# Mutational series of a nanobody against an ECF-type sigma factor

The target was an ECF-type sigma factor from Sphingomonadaceae.

Target sequence: MNDSHDPALLERLEDALLRLPRIQRDIFLAVRLDALSYGEIAERTGLTKRQVERLFAKALGNFSRNLRDPLRQRWRRWLR

Starting nanobody sequence: QVQLQESGGGLVQAGGSLRLSCAASGSTFSIYVMGWYRQAPGKEREFVAAIYDDGDTFYRDSVKGRFTISRDNAKNTVYLQMNSLKPEDTAVYYCAATRGNFFFDKYYWGQGTQVTVSS

Co-folded model of the target and the binder:
């Protein structure tokens, strides 16, 4: 049985992730999918904890914006 | 499996420049996220710079504006141009590669090349 709501939601989530800069997508998945703490990420990557926190905050903000505005790049082109 | 070999290290005076190279072999280079790490004596290894297969880059804050990572997929080589070098940049520099998530997956590592910045 195919639920069309589920496939559309998955596509929207995937689109939002794929429109992130690569480093932001990677940290987003590390925190949200693998449940790594900022401290664990800093240890694994050799980044400072502050840099990890700042990068994730930016990734989360961009992800949320991408979810709200799936046609954002097309709107920019149209509004020029 | 990828094998990595660094070159270009050496002794340089503060304010000087060096260009590190990392040659990759054994696998398709173009799919890897490539990076540079460094380790000074008595310190933990720290991230320096990374470049994704599509050209996106990311830098440690302390080197941003001074170091530039780049890649040449045709030559299977990643570079680190280091300008305005400081004594605190002294370390063994390691090339690294991963096919997966930069923050989560395991890395392949080179042997390292020594960079020494004299005051």
């Amino acid at each position: 049985m195919n639920d069309s709501h589920d496939p559309a939601l998955l596509e929207r989530l995937e689109d939002a992730l794929l429109r992130l800069p690569r480093i932001q997508r990677d940290i987003f998945l590390a925190v949200r999918l693998d449940a790594l703490s900022y401290g664990e990420i800093a240890e694994r990557t050799g980044l400072t904890k502050r840099q990890v926190e700042r990068l994730f905050a930016k990734a989360l903000g961009n992800f949320s914006r991408n979810l709200r505005d799936p046609l954002r790049q097309r709107w920019r082109r149209w509004l020029r | 499996q990828v094998q990595l070999q660094e070159s270009g290290g050496g002794l340089v005076q503060a304010g000087g420049s060096l260009r590190l190279s990392c040659a990759a072999s054994g696998s398709t280079f173009s799919i890897y996220v490539m990076g540079w790490y460094r380790q000074a004596p008595g310190k933990e290894r720290e991230f320096v710079a990374a470049i994704y297969d599509d050209g996106d880059t990311f830098y440690r804050d302390s080197v941003k504006g001074r170091f530039t990572i780049s890649r040449d997929n045709a030559k299977n080589t990643v570079y680190l141009q280091m300008n305005s070098l400081k004594p605190e940049d002294t370390a063994v520099y390691y090339c690294a590669a991963t096919r997966g998530n930069f923050f989560f997956d395991k890395y392949y590592w080179g042997q390292g090349t020594q960079v020494t910045v004299s005051s």

All structures and outcomes were computed predictions, with no laboratory measurement behind them.

## Tyr52Phe/Phe103Met

In the starting binder, Tyr52 (CDR2) lay against target Arg22, Ile23 and Asp26 and hydrogen-bonded to Asp26. Phe103 (CDR3) nestled among target Ile23, Asp26, Ile27, Ile41, Thr45, Leu47 and Leu55. Tyr52Phe/Phe103Met left the nanobody a far weaker predicted binder. No reliable complex emerged. Flexible methionine may fill this largely hydrophobic pocket less well than a ring, although the mutations were not separated.

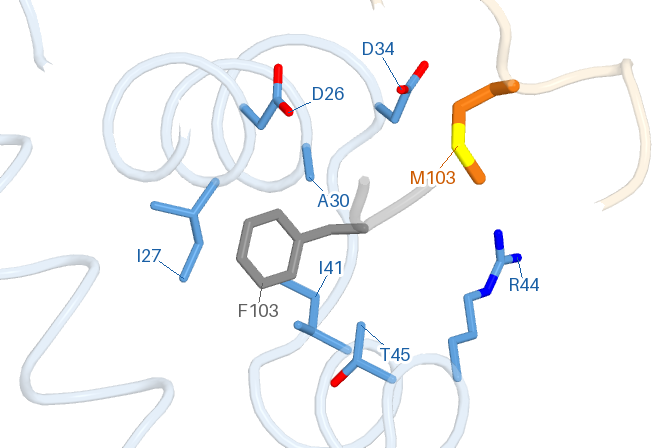
Phe103Met overlaid on the earlier pose near target Ile27, Ile41 and Thr45, with the old side chain gray, the new one orange and target residues blue. The close-ups each come from a single predicted structure, whose polar contacts are dashed; the text goes by what most predictions agree on, which may be fewer bonds.

## Tyr52Phe/Phe58Tyr

This variant removed the Tyr52 hydroxyl near target Asp26 and added one to Phe58 (CDR2), which touched target Ile23, Leu47, Gln51 and Leu55. The predicted outcome for binding was a decline. The binder's placement was uncertain, but a hydroxyl may be unwelcome on the mostly nonpolar patch beneath position 58.

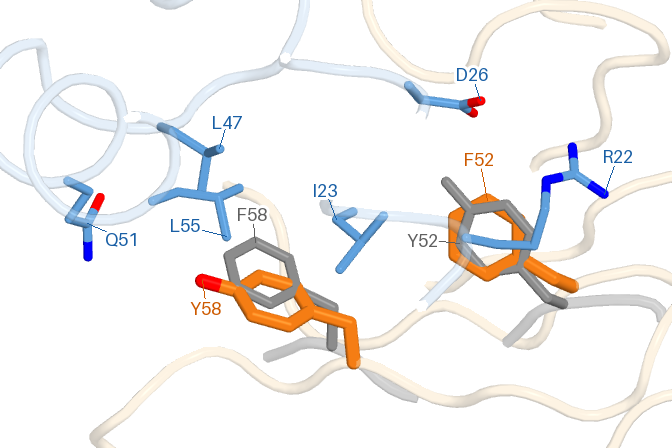
Tyr52Phe/Phe58Tyr with target Arg22, Ile23, Asp26, Leu47 and Leu55.

## Phe58Pro

Proline alone replaced the ring covering that patch. Carrying Phe58Pro, the binder was expected to attach far less firmly. It could not be placed reliably. Proline probably both uncovered the hydrophobic surface and distorted the binder's strand.

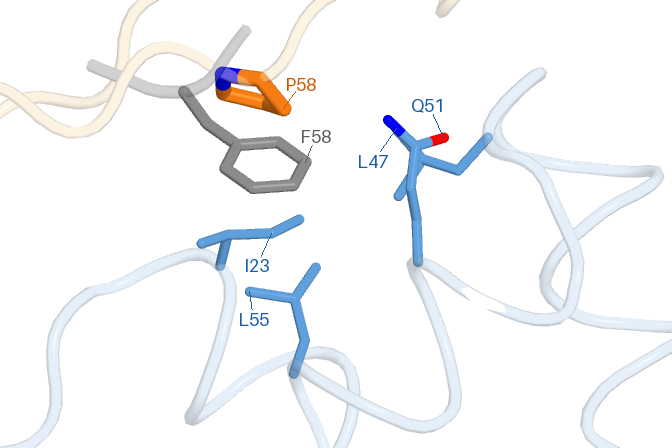
Phe58Pro with target Ile23, Leu47, Gln51 and Leu55.

## Asp53Trp/Phe58His

Binder Asp53 (CDR2), salt-bridged to target Arg22, was mutated together with Phe58. Predicted affinity following Asp53Trp/Phe58His decreased sharply from the start, which remained the current lead. No dependable structure resulted. Losing the charge pair, placing polar histidine against the target's leucines, or both could be responsible.

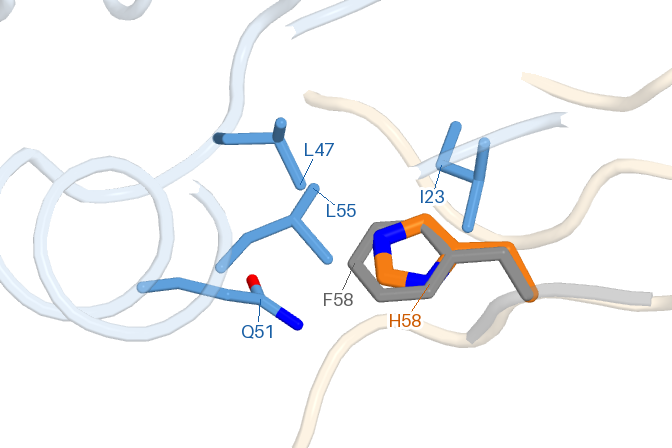
Phe58His overlaid on the earlier pose, with target Ile23, Leu47, Gln51 and Leu55.

## Asp105Gly

Binder Asp105 (CDR3) made no persistent contact with the target. Computationally, the binder carrying Asp105Gly bound favorably compared with the start, and it became the current lead. Glycine made no lasting contact either. Binder Glu46 now met target Gly46, while Phe103 lost target Leu55. These shifts did not clearly explain the gain; removing a charge or freeing the backbone may have helped CDR3 settle.

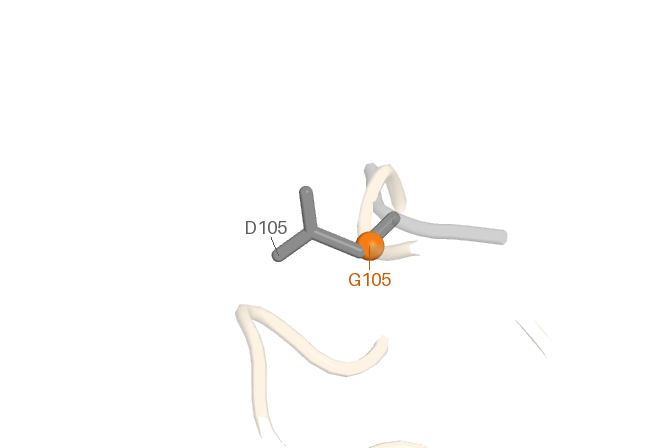
Asp105Gly, with no target residue near enough to be drawn.

## Asp54Phe/Asp56Thr

In the current lead, these two CDR2 aspartates only grazed target Arg22, and Asp56 also brushed target Pro21. Asp54Phe/Asp56Thr hurt predicted binding severely. The complex was poorly defined. Acidic residues may attract the arginine even without close contact, and this variant removed two.

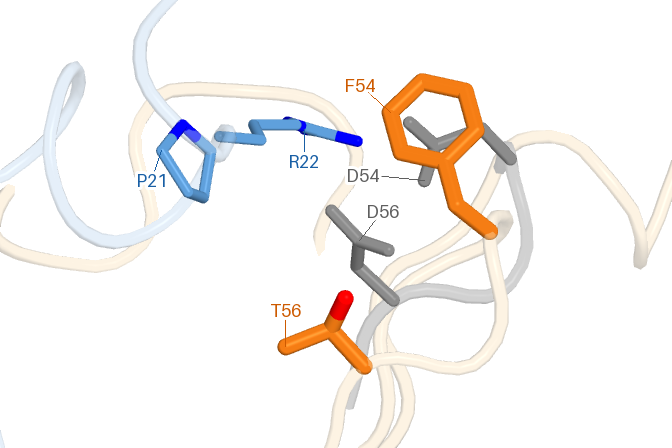
Asp54Phe/Asp56Thr with target Pro21 and Arg22.

## Asp54Glu/Asn101Gly

Binder Asp54 sat near target Arg22, while Asn101 (CDR3) rested on target Asp26 and hydrogen-bonded to its backbone and side chain. Asp54Glu/Asn101Gly left a much weaker predicted binder. No trustworthy pose was obtained. Glutamate preserved the charge, so losing the asparagine's bonds was a plausible cause, though the longer acid could have contributed.

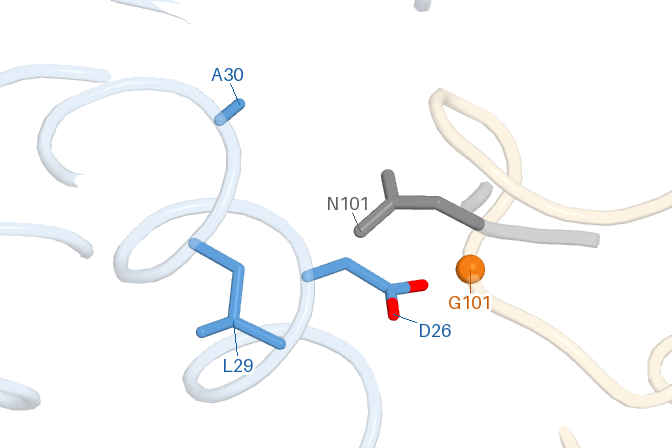
Asn101Gly with target Asp26, Leu29 and Ala30.

## Tyr59Gln

Glutamine replaced binder Tyr59 (CDR2), whose backbone hydrogen-bonded to target Gln51. The computed outcome was a decline in binding. Gln59 held no steady contact, and binder Asp61 also lost its backbone bond to Gln51. The aromatic ring may have braced this stretch of backbone.

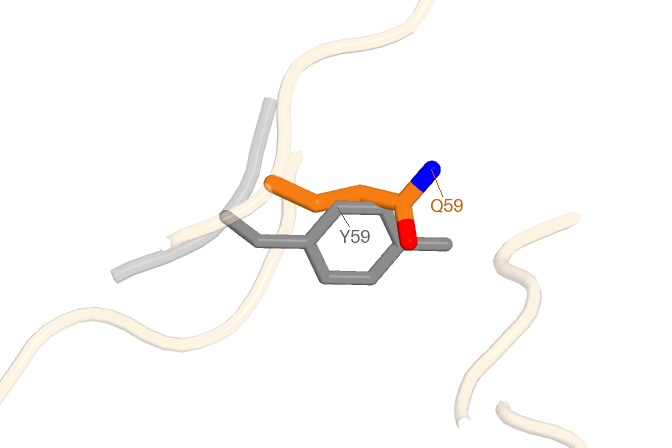
Tyr59Gln, with no target residue close enough to show.

## Asn101Tyr

Tyrosine replaced the small binder amide that bonded to target Asp26. Carrying Asn101Tyr, the binder was predicted to attach much less firmly. Tyr101 still touched Asp26 but formed neither hydrogen bond, and framework contacts around target Thr45 and Gly46 rearranged. Packing alone apparently could not substitute for those bonds.

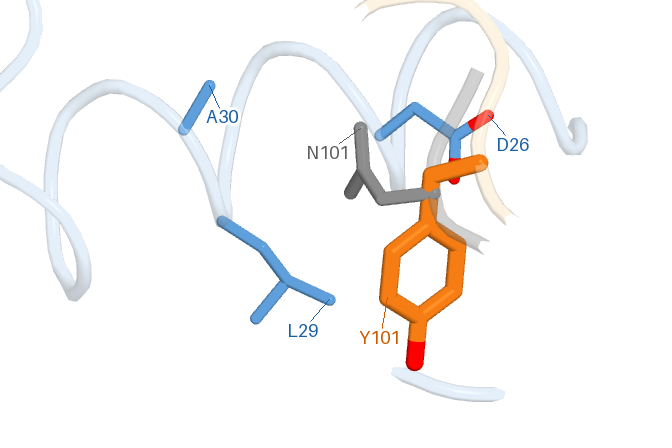
Asn101Tyr with target Asp26, Leu29 and Ala30.

## Tyr52Phe/Phe102Asn

Binder Tyr52 and Phe102 (CDR3) both contacted target Ile23 and hydrogen-bonded to target Asp26, Phe102 through its backbone. Modelled affinity following Tyr52Phe/Phe102Asn decreased greatly relative to the current lead. The binding mode was unresolved. Small, polar asparagine may cover Ile23 poorly, but it was not tested alone.

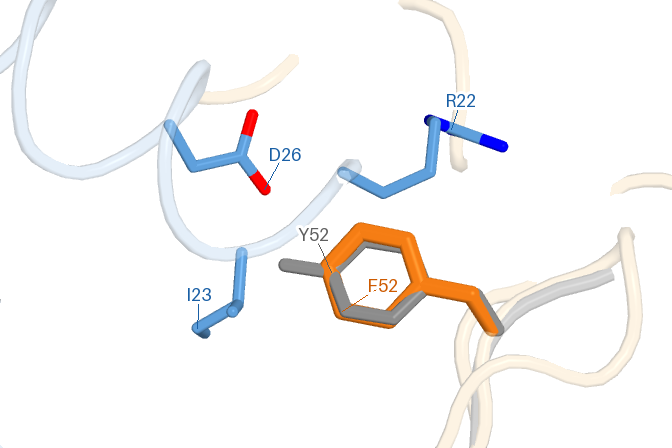
Tyr52Phe overlaid on the earlier pose, with target Arg22, Ile23 and Asp26.

## Tyr52Phe/Tyr59Phe

Two binder tyrosines lost their hydroxyls: Tyr52, bonded to target Asp26, and Tyr59, backbone-bonded to target Gln51. Computationally, this variant bound favorably compared with the current lead and replaced it, with Gly105 retained. Phe52 gave up Asp26 but stayed against target Arg22 and Ile23, and Phe59 kept the backbone bond. The contacts did not explain the gain, and neither mutation could be credited alone. The Tyr52 hydroxyl seemed dispensable, suggesting that earlier losses with Tyr52Phe owed more to its partner mutations.

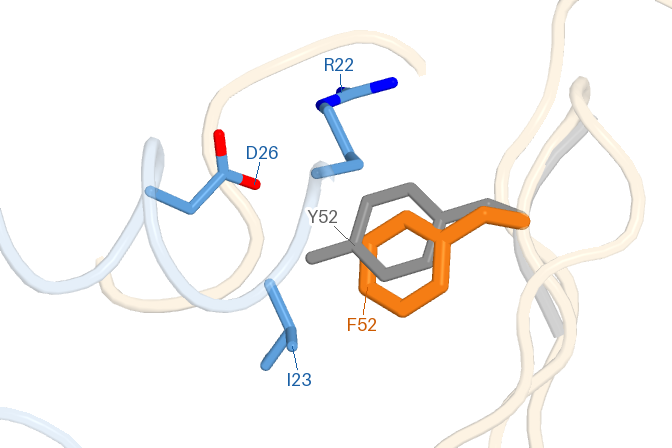
Tyr52Phe with target Arg22, Ile23 and Asp26.

## Phe58Thr/Phe103Tyr

Binder Phe58 covered target Ile23, Leu47 and Leu55, while Phe103 filled the pocket around target Ile27, Ala30 and Ile41. Phe58Thr/Phe103Tyr badly hurt predicted binding. No credible complex was found. Each mutation brought a hydroxyl to a hydrophobic site, where burial was probably costly.

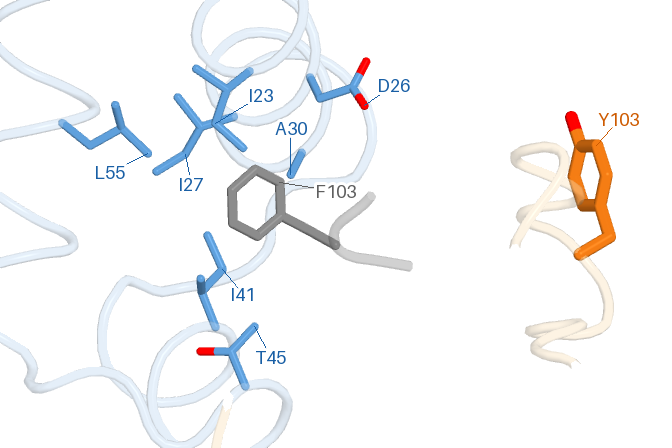
Phe103Tyr overlaid on the earlier pose, with target Ile23, Ile27, Ala30, Ile41 and Thr45.

## Asp56Leu/Phe104Val

Binder Asp56 skimmed target Pro21 and Arg22, and Phe104 (CDR3) lay across target Ala30, Asp34 and Leu36. Asp56Leu/Phe104Val left the nanobody a weaker predicted binder. Leu56 reached target Ile23, while Val104 lost Ala30 but gained a backbone bond to target Arg44. Binder Phe102 slipped off Ile23, so leucine may have displaced it, or valine may have been too small.

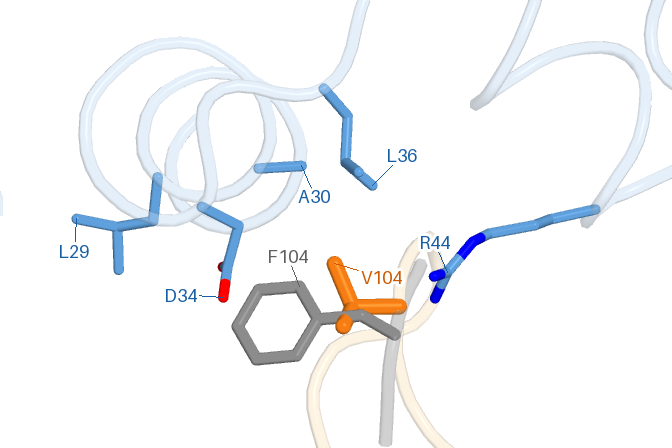
Phe104Val with target Ala30, Asp34, Leu36 and Arg44.

## Phe59Ile/Phe104Trp

Changes were made at binder Phe59, backbone-bonded to target Gln51, and Phe104, beside target Ala30, Asp34 and Leu36. The predicted outcome was a steep decline in binding. Trp104 kept those neighbors and added a hydrogen bond to Asp34, but Ile59 lost Gln51 and binder Phe58 lost target Leu55. As with Tyr59Gln, removing the ring may have unsettled the strand, although tryptophan's bulk could also have mattered.

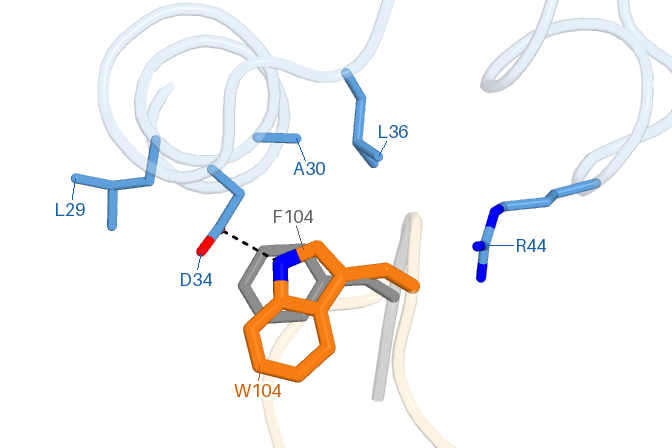
Phe104Trp with target Ala30, Asp34, Leu36 and Arg44.

## Phe59Ser/Asn101His

Binder Phe59 and Asn101 hydrogen-bonded to target Gln51 and Asp26, respectively. Carrying Phe59Ser/Asn101His, the binder was expected to attach far less firmly. Its position could not be established. Both mutations may have contributed, since each site had been sensitive to a single substitution.

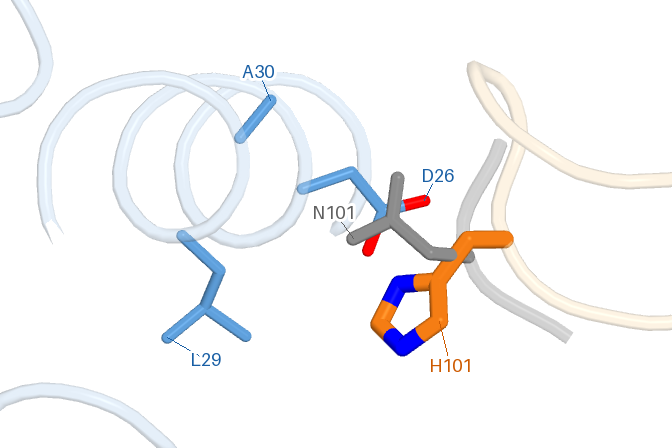
Asn101His with target Asp26, Leu29 and Ala30.

## Phe58Leu/Phe104Ile

Aliphatic side chains replaced binder Phe58, on target Ile23, Leu47 and Leu55, and Phe104, on target Ala30, Asp34 and Leu36. Predicted affinity increased, and this variant became the current lead. Leu58 retained both target leucines, while Ile104 kept Asp34 and formed a backbone bond to target Arg44. In the binder framework, Tyr37 took over from Phe47 in touching and hydrogen-bonding to target Thr45. Smaller but still hydrophobic side chains may have let the binder seat better, though their separate effects were unknown.

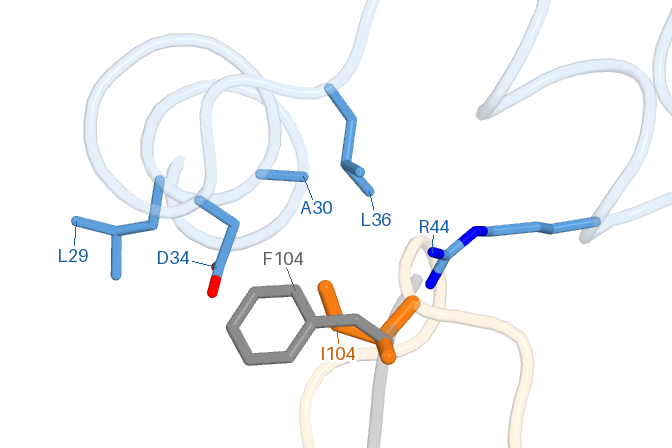
Phe104Ile with target Ala30, Asp34, Leu36 and Arg44.

## Asp56Tyr/Ile104Tyr

Tyrosines replaced binder Asp56, now against target Ile23, and Ile104, which engaged target Asp34 and Arg44. Computationally, the variant bound unfavorably compared with the current lead. Tyr56 kept Ile23. Tyr104 reached target Ala30 and hydrogen-bonded to Asp34, but the Arg44 bond disappeared, as did binder Tyr37's contacts with target Thr45. Restoring a large ring may have undone the new seating, and losing the charge at position 56 may also have counted.

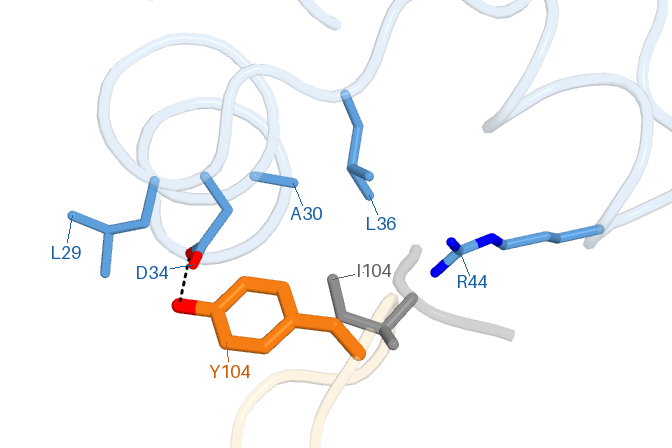
Ile104Tyr with target Ala30, Asp34, Leu36 and Arg44.

## Phe52Arg

Binder Phe52 leaned on target Arg22 and Ile23. Phe52Arg greatly hurt predicted binding. No convincing pose remained. Despite target Asp26 nearby, arginine probably sacrificed the ring's packing and was repelled by Arg22.

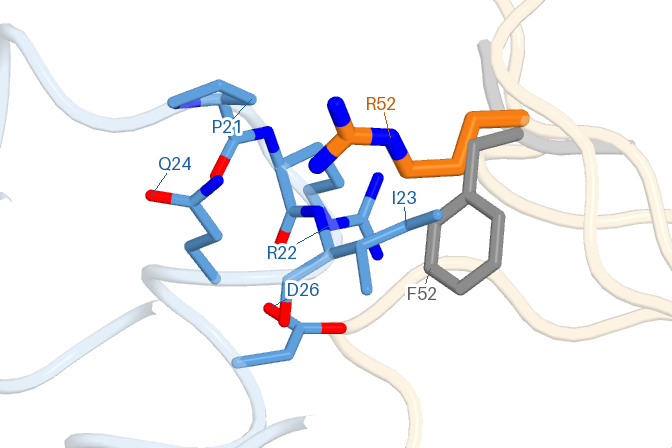
Phe52Arg overlaid on the earlier pose, with target Arg22, Ile23 and Asp26.

## Leu58Arg

Binder Leu58 rested on target Leu47 and Leu55. Leu58Arg left the nanobody a far weaker predicted binder. The complex could not be modelled with confidence, probably because burying a charge against leucines is costly.

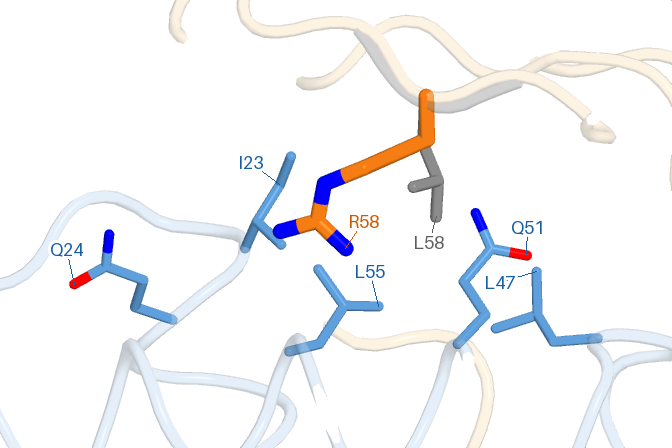
Leu58Arg overlaid on the earlier pose, with target Ile23, Leu47, Gln51 and Leu55.

## Tyr52Phe/Phe58Leu/Tyr59Phe/Phe104Ile/Asp105Gly

The best design carried these five mutations. It was predicted to bind far better than the start, with a confidently modelled interface.

Final sequence: QVQLQESGGGLVQAGGSLRLSCAASGSTFSIYVMGWYRQAPGKEREFVAAIFDDGDTLFRDSVKGRFTISRDNAKNTVYLQMNSLKPEDTAVYYCAATRGNFFIGKYYWGQGTQVTVSS

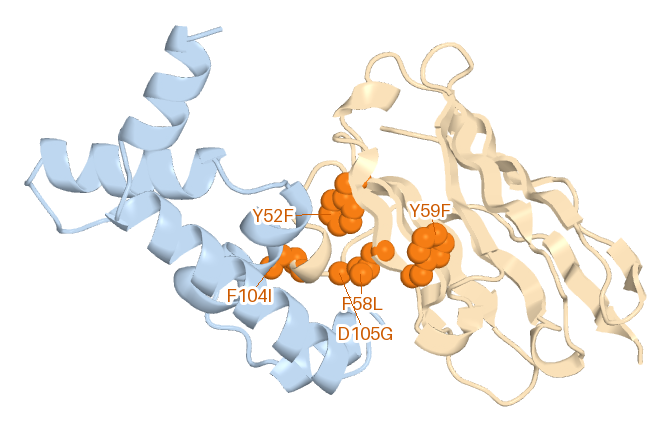
The final complex, with the target pale blue, the binder pale orange and side chains differing from the start as orange spheres.

The predictions favored a hydrophobic center, with binder Phe103 in the pocket around target Ile23, Ile27 and Ile41, Leu58 on target Leu47 and Leu55, and Phe52 against target Arg22 and Ile23. Around it, they favored keeping binder Asp53 and Asp54 near target Arg22, and Asn101 and Phe102 bonded to target Asp26. The preferred supporting residues were an aromatic ring at binder position 59, a medium-sized hydrophobic side chain at 104 and glycine at 105. Framework Tyr37, Phe47 and Asp61 met target Thr45, Leu47 and Arg54, respectively, but were never varied.

Single mutations argued against proline or arginine at binder position 58, arginine at 52, glutamine at 59 and tyrosine at 101. Paired mutations argued, less conclusively, against polar residues at 58, replacing Phe102 or Phe103, and removing the CDR2 acids. Variants whose large rings at 104 added a hydrogen bond were still predicted to bind worse, suggesting that overall fit mattered more than an extra contact.